Mutating a minibinder against flagellar FliJ

The target is the flagellar protein FliJ from Verrucomicrobiota: MKRFEFKLDGVLQLRNQHERTVIDKHAVALNRFNQLAEKMKTLREGLTMQQQRYQQSLSQPQSVSMMQNLRKGCEYYEQRIDETLHALNNAEQDLEQCKNALTAARQECEVMEKYRDRLAGAHAKIIDKADQTFLDELSLRGAHQFS

The starting binder has 89 residues: MSREDLEKIKKKAEEAREKLDDPKATARDLLAYLKSFDEDDLDLLFMIEVAKLYKIKADSTDDPEKARRIVKELIDNLLGIIEFALEEQ

Modelled complex:
């Protein structure tokens, strides 16, 4: 009597659930990275425009208050760029981890398929052995009947 | 995989099945034990992948009774794989 039987269908359902989870996590990580990359692009464009406004003001009559406000605008963008760069680096690391997990999950299919083939081959051998035993019994029965 | 290695894994799984006080730790320890066999064998590789899947499932819940059922199912599947492999030898 077999003590325990392996349930391939249950394992395959878990594999599919895990793969869906990894795909979803990768999509979230990719979206987060893309959002931060777009934010960085917008911030760099904003800094460039603010720097141009500052340079243009140097060629015109200006108050100290105006020059201070233009410089504070540049400092604002520089600070936001530094903060966003830190978040972008973290998002890139998270995305790389998700990519590695996705690659690993997809490689599991090869092991699962090979094991399915192993189980199918074992079943075929059981059938062939049963057929040979049946044929051998027919041969022995026939000889006994004629003796 | 050698019959000796399969019997070692079987004994480990049977011992774990009888003591599921901390099922998440049991799944972690079983996976680590399977990985300690440095072999390129299909039965071992499949058991490792099954243990990985069940560990993830067990870690996804805070319900101790649900975690215990998940890890018991893991162990039963490992024992079934081992018995299949032993029968083919």
């Amino acid at each position: 009597m077999k003590r325990f039987e392996f349930k391939l269908d249950g394992v395959l359902q878990l594999r599919n659930q895990h793969e869906r989870t990894v795909i979803d996590k990768h999509a979230v990580a990719l979206n987060r990275f893309n959002q931060l990359a777009e934010k960085m692009k917008t911030l760099r464009e904003g800094l460039t425009m603010q720097q141009q406004r500052y340079q243009q003001s140097l060629s015109q009559p200006q108050s100290v208050s105006m020059m201070q406000n233009l410089r504070k605008g540049c400092e604002y963008y520089e600070q936001r760029i530094d903060e966003t760069l830190h978040a972008l680096n973290n998002a890139e690391q998270d995305l790389e981890q998700c990519k590695n997990a996705l690659t690993a999950a997809r490689q599991e299919c090869e092991v699962m398929e090979k094991y399915r083939d192993r189980l199918a081959g074992a079943h075929a051998k059981i059938i062939d052995k049963a057929d040979q035993t049946f044929l051998d019994e027919l041969s022995l029965r026939g000889a006994h009947q004629f003796s | 995989m050698s019959r000796e290695d399969l019997e070692k894994i079987k004994k480990k799984a049977e011992e774990a099945r009888e003591k599921l006080d901390d099922p998440k730790a049991t799944a972690r320890d079983l996976l680590a034990y399977l990985k300690s066999f440095d072999e390129d064998d299909l039965d071992l590789l499949f058991m490792i992948e099954v243990a990985k899947l069940y560990k993830i499932k067990a870690d996804s819940t805070d319900d101790p009774e649900k975690a215990r059922r998940i890890v018991k199912e893991l162990i039963d599947n490992l024992l079934g794989i081992i018995e299949f492999a032993l029968e083919e030898q």

The site comprises two helical stretches of the target, around Val11 to Arg15 and Glu108 to Ala122, plus Leu8 in a loop. The binder meets it mainly through helix 3, with help from helix 4. All structures here are computer models, and all binding effects are predicted from them rather than measured.

1. What follows from mutating alanine 85 to glycine and glutamate 87 to lysine in helix 4? The old residues only graze target Arg118 and Lys2, respectively. Prediction: The candidate scores level with the starting design, which remains the running best. Gly85 still grazes Arg118 and Lys87 makes no lasting contact, suggesting that both positions are peripheral.

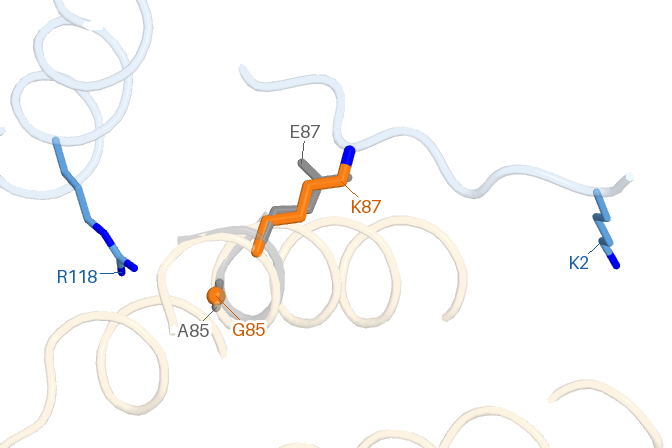
Alanine 85 to glycine and glutamate 87 to lysine with target Lys2 and Arg118; old side chains are gray, new ones orange and target residues blue. The close-ups each come from a single predicted structure, whose polar contacts are dashed; only those that persist from model to model count as bonds in the text.

2. Binder Glu18, in helix 1, has no regular partner on the target. What does glutamate 18 to alanine do? Prediction: The modelled interaction is essentially unchanged, and the mutation is dropped. Ala18 also stays clear of the target.

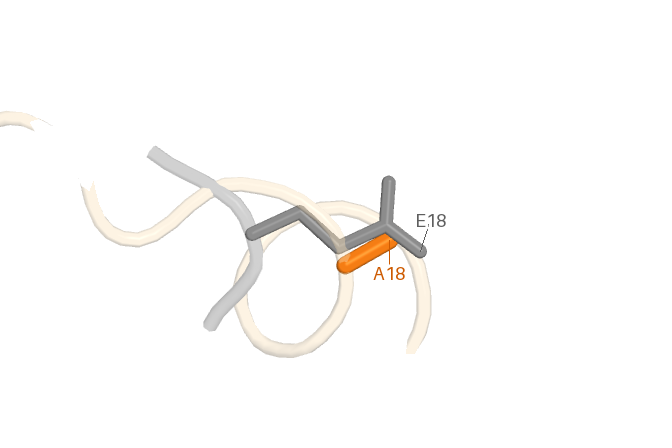
Glutamate 18 to alanine, with no target residue near enough to draw.

3. In helix 3, Glu49 lies against target Val111 and the like-charged Glu108, while Leu53 touches Leu14, Arg15 and His18. How do glutamate 49 to isoleucine and leucine 53 to valine fare? Prediction: The candidate is more likely to bind, by the model, and becomes the running best. Ile49 contacts Glu108, Val111 and now Met112; Val53 meets Val11 and Arg15. Replacing a repelled charge with a hydrophobic side chain plausibly helps, although this pair cannot separate the two mutations.

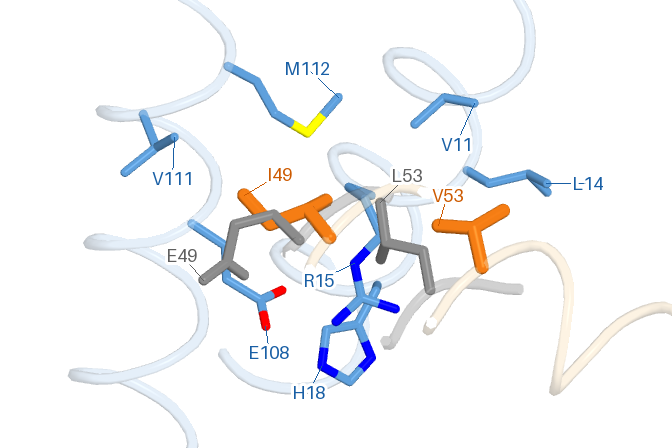
Glutamate 49 to isoleucine and leucine 53 to valine, with target Val11, Leu14, Arg15, Glu108, Val111 and Met112.

4. What about glycine 80 to glutamine with glutamate 83 to aspartate, in helix 4? Gly80 skims target Phe4 and Phe6, and Glu83 has no stable contact. Prediction: The candidate ties with the running best and is set aside. Gln80 rests on Phe4 and hydrogen-bonds to the backbone of Glu5 and Phe6, while Asp83 stays unengaged. Added contacts need not improve a prediction.

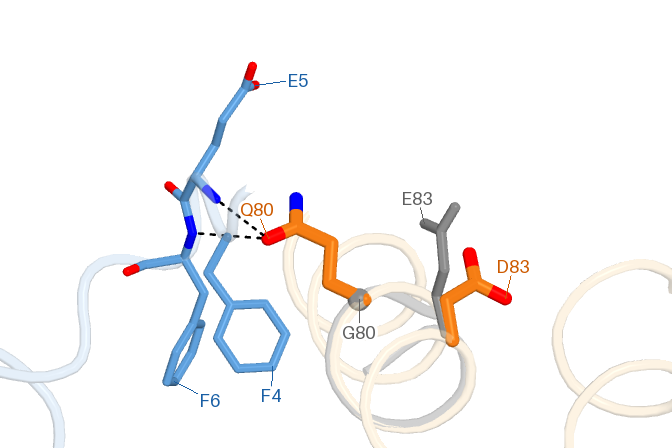
Glycine 80 to glutamine and glutamate 83 to aspartate, with target Phe4, Glu5 and Phe6.

5. Binder Ile49 touches target Glu108, Val111 and Met112, and Ala85 brushes Arg118. What is the effect of isoleucine 49 to valine plus alanine 85 to serine? Prediction: Little changes in silico, so Ile49 and Ala85 stay. Val49 contacts Arg15, Glu108 and Met112, and Ser85 still brushes Arg118. A smaller branched, nonpolar side chain apparently serves at position 49 too.

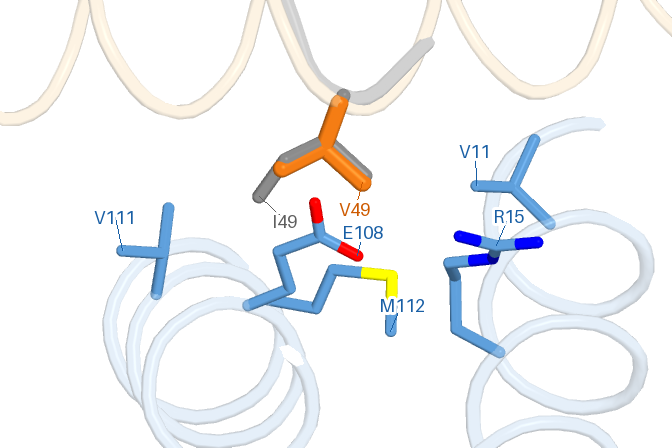
Isoleucine 49 to valine, with target Arg15, Glu108, Val111 and Met112.

6. Does lysine 10 to arginine matter, at a helix 1 position with no consistent target contact? Prediction: The candidate scores about the same as the running best, which stands. Arg10 keeps the positive charge and likewise finds no partner.

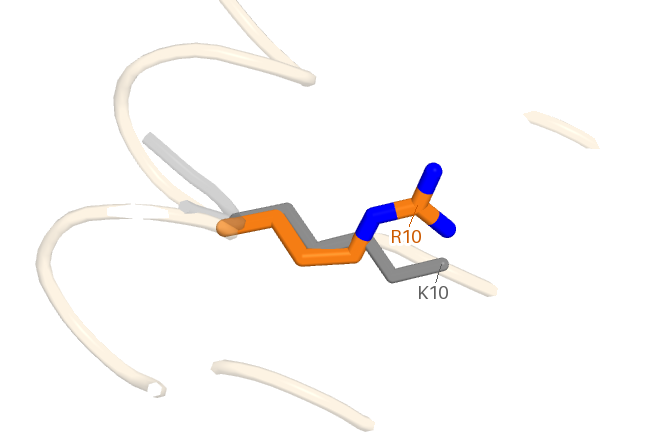
Lysine 10 to arginine, with no target residue close enough to show.

7. In helix 3, Leu45 leans on target Val111, and Val53 on Val11 and Arg15. What comes of leucine 45 to asparagine with valine 53 to leucine? Prediction: The modelled interaction holds steady, and neither mutation is kept. Asn45 scarcely reaches Val111, while Leu53 returns to Leu14, Arg15 and His18. Unless these effects cancel, position 49 probably supplied most of the gain in candidate 3.

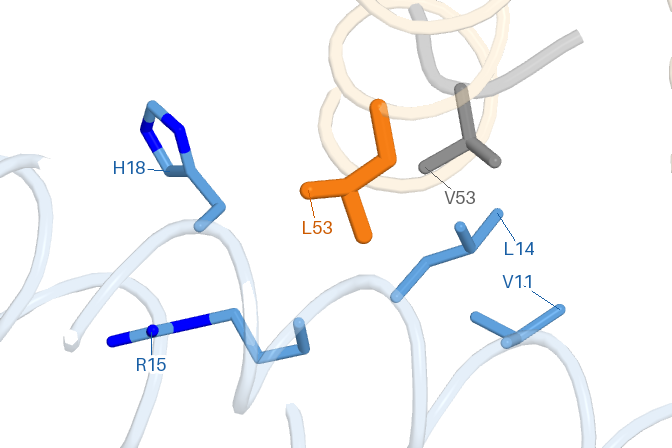
Valine 53 to leucine, with target Val11, Leu14, Arg15 and His18.

8. How does helix 4 take glycine 80 to isoleucine and glutamate 88 to histidine? Gly80 lightly touches target Phe4 and Phe6, as Glu88 does Arg118 and Ala122. Prediction: The candidate is no more or less likely to bind, by the model, and is dropped. Ile80 settles against Phe4 and His88 against Ala122, but filling out these edges seems to add little.

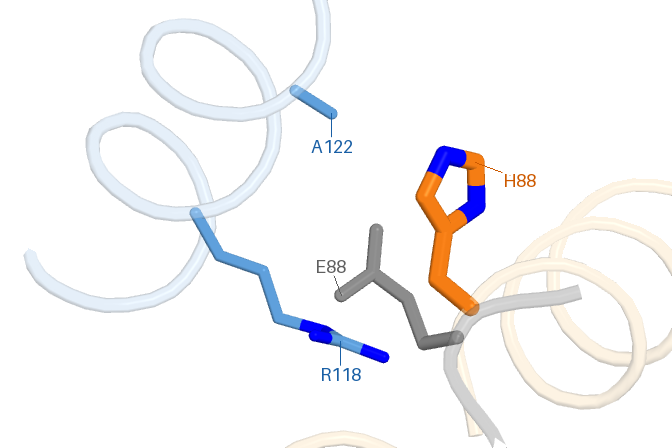
Glutamate 88 to histidine, with target Arg118 and Ala122.

9. Binder Ile56, in helix 3, only just reaches target Arg15. What happens with isoleucine 56 to threonine? Prediction: The two designs score alike, leaving the running best in place. Thr56 loses that faint contact, which presumably contributed little.

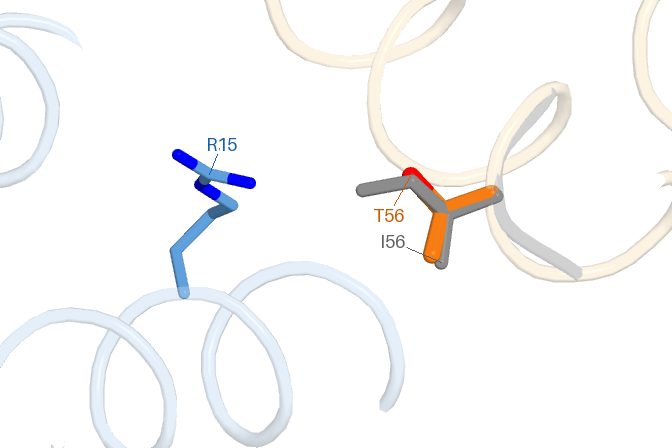
Isoleucine 56 to threonine, with target Arg15.

10. Binder Leu42 touches target Val111, Lys114 and Tyr115, while Phe84 covers Tyr115, Arg118, Leu119 and Ala122. What do leucine 42 to tryptophan and phenylalanine 84 to arginine do? Prediction: The modelled interaction gets weaker, and both are discarded. Trp42 loses Tyr115, Arg84 keeps only Leu119, and the hydrogen bond from binder Asp43 to Tyr115 disappears. Arginine may suit this largely nonpolar patch beside Arg118 poorly, but the bulky tryptophan could also be responsible.

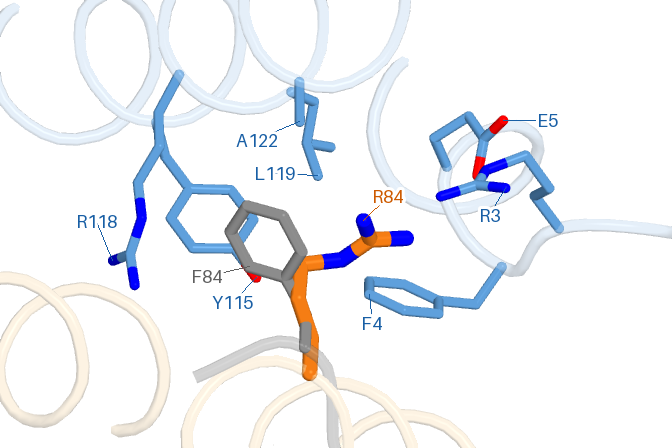
Phenylalanine 84 to arginine, with target Tyr115, Arg118, Leu119 and Ala122.

11. What does isoleucine 49 to histidine do on its own, where the binder meets target Glu108, Val111 and Met112? Prediction: The candidate scores far below the running best, so isoleucine stays. His49 retains Glu108 and Val111 but loses Met112, which both isoleucine and valine reach and the original glutamate does not. A flat, polar ring probably fits here less well than a branched hydrocarbon.

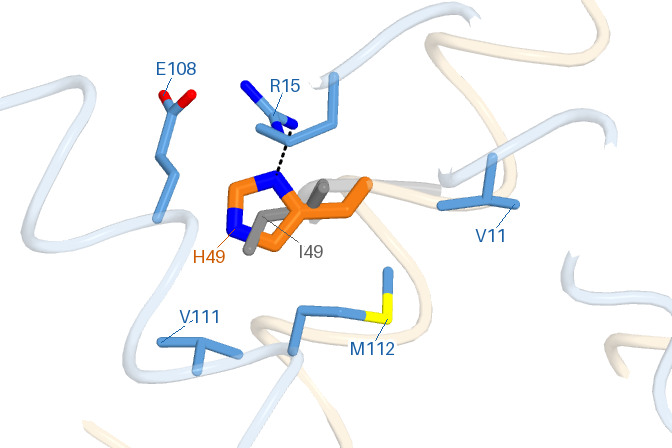
Isoleucine 49 to histidine, with target Glu108, Val111 and Met112.

12. In helix 3, Lys57 now makes only glancing contact with target Leu14. How does lysine 57 to arginine compare? Prediction: It performs on a par in silico and is not adopted. Arg57 lies more fully against Leu14, but that extra contact appears to count for little.

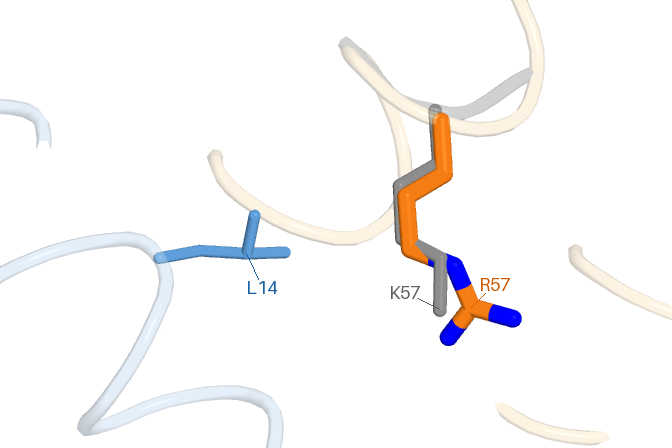
Lysine 57 to arginine, with target Leu14.

13. Binder Phe46 sits centrally in the helix 3 interface, against target Leu8, Met112 and Tyr115. What results from phenylalanine 46 to alanine? Prediction: The candidate outperforms the running best in silico and takes its place. Ala46 touches only Tyr115, and the Asp43 hydrogen bond to that tyrosine is lost, but binder Val50, Asn77 and Ile81 all gain contact with Leu8. Removing the ring seems to let Leu8 nestle between helices 3 and 4.

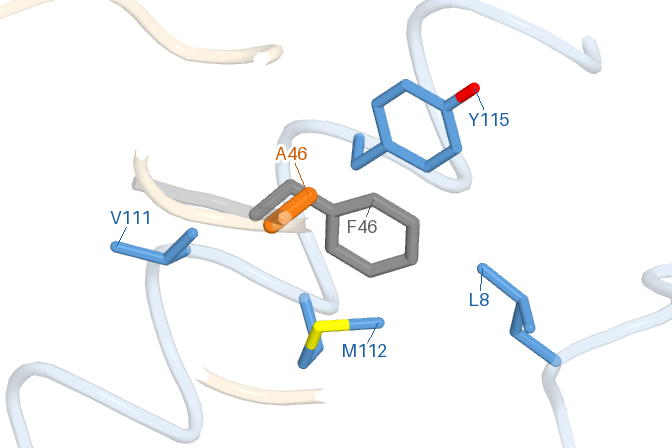
Phenylalanine 46 to alanine, with target Leu8, Val111, Met112 and Tyr115.

14. What about lysine 57 to tyrosine together with isoleucine 81 to leucine? Lys57 grazes target Leu14, and Ile81, in helix 4, contacts Leu8 and Tyr115. Prediction: The candidate is much less likely to bind, by the model, and is rejected. Tyr57 finds no lasting partner. Leu81 keeps Tyr115 but trades Leu8 for Phe4, and binder Val50 and Asn77 lose Leu8 too. Disturbed packing around Leu8 is a likely cause, though neither mutation is tested alone.

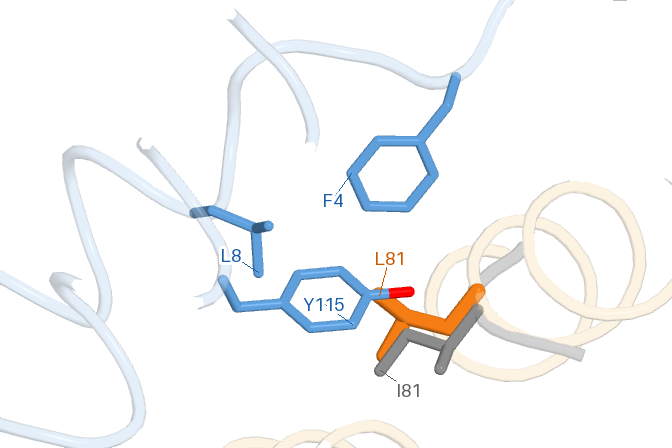
Isoleucine 81 to leucine, with target Phe4, Leu8 and Tyr115.

15. In helix 3, Asp43 forms a salt bridge with target Arg118, and Val50 contacts Leu8 and Val11. How do aspartate 43 to phenylalanine and valine 50 to asparagine fare? Prediction: The modelled interaction is about as strong as before, and the running best stands. Phe43 exchanges the salt bridge for contact with Tyr115, Asn50 only skims Leu8 and Val11, and binder Tyr54 gains Val11. Gains may offset losses here.

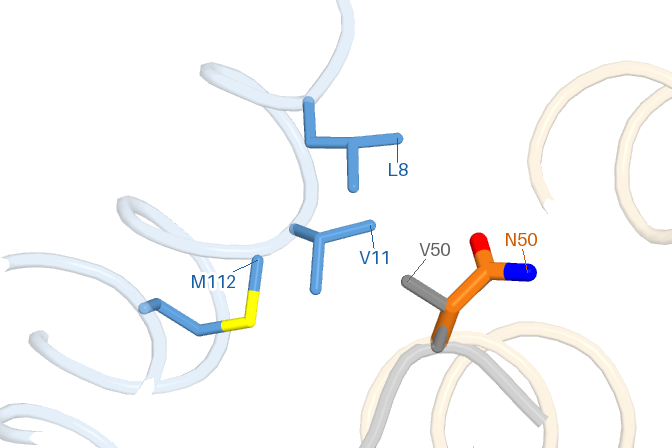
Valine 50 to asparagine, with target Leu8, Val11 and Met112.

16. Binder Ile49 contacts target Arg15, Glu108, Val111 and Met112, while nearby Lys52 makes a salt bridge with Glu108. What follows from isoleucine 49 to lysine and lysine 52 to arginine? Prediction: The candidate underperforms badly in silico and is dropped. The model cannot place the binder reliably, so no new contacts can be read. A charge against Val111 and Met112 is the likelier problem, given the other variants at position 49, but Arg52 cannot be cleared.

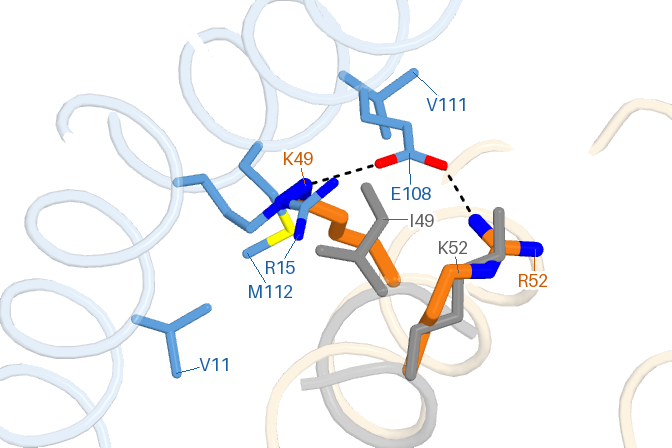
Isoleucine 49 to lysine and lysine 52 to arginine, with target Arg15, Glu108, Val111 and Met112.

The best design overall is candidate 13, carrying phenylalanine 46 to alanine, glutamate 49 to isoleucine and leucine 53 to valine. It scores far above the start, with a confidently predicted interface: MSREDLEKIKKKAEEAREKLDDPKATARDLLAYLKSFDEDDLDLLAMIIVAKVYKIKADSTDDPEKARRIVKELIDNLLGIIEFALEEQ

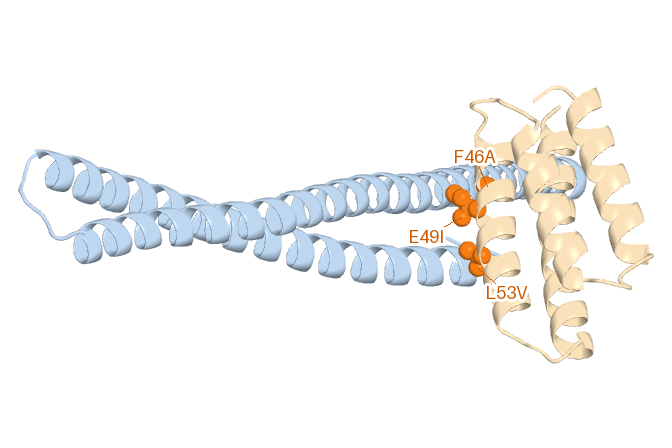
The final complex, with the target pale blue, the binder pale orange and side chains that differ from the start as orange spheres.

For this target, the predictions favor a branched, nonpolar residue at binder position 49, isoleucine or valine, facing target Met112 and its neighbors. They also favor a small residue at 46, apparently leaving room for target Leu8 to meet binder Val50, Asn77 and Ile81. Binder Leu42 and Phe84 supply hydrophobic cover along the target helix from Val111 to Ala122, and valine or leucine can serve at 53, near Arg15. Around this core, binder Lys52 pairs with Glu108, and Asp43 and Glu88 with Arg118, although the Asp43 bridge appears replaceable.

The predictions argue against histidine at 49, probably against either charge there, and against phenylalanine at 46. Trp42 with Arg84 and Tyr57 with Leu81 are combinations to avoid, with the individual blame unresolved. The mutations tried in helix 1 and at fringe positions such as 56, 80, 85 and 87 bring no predicted gain.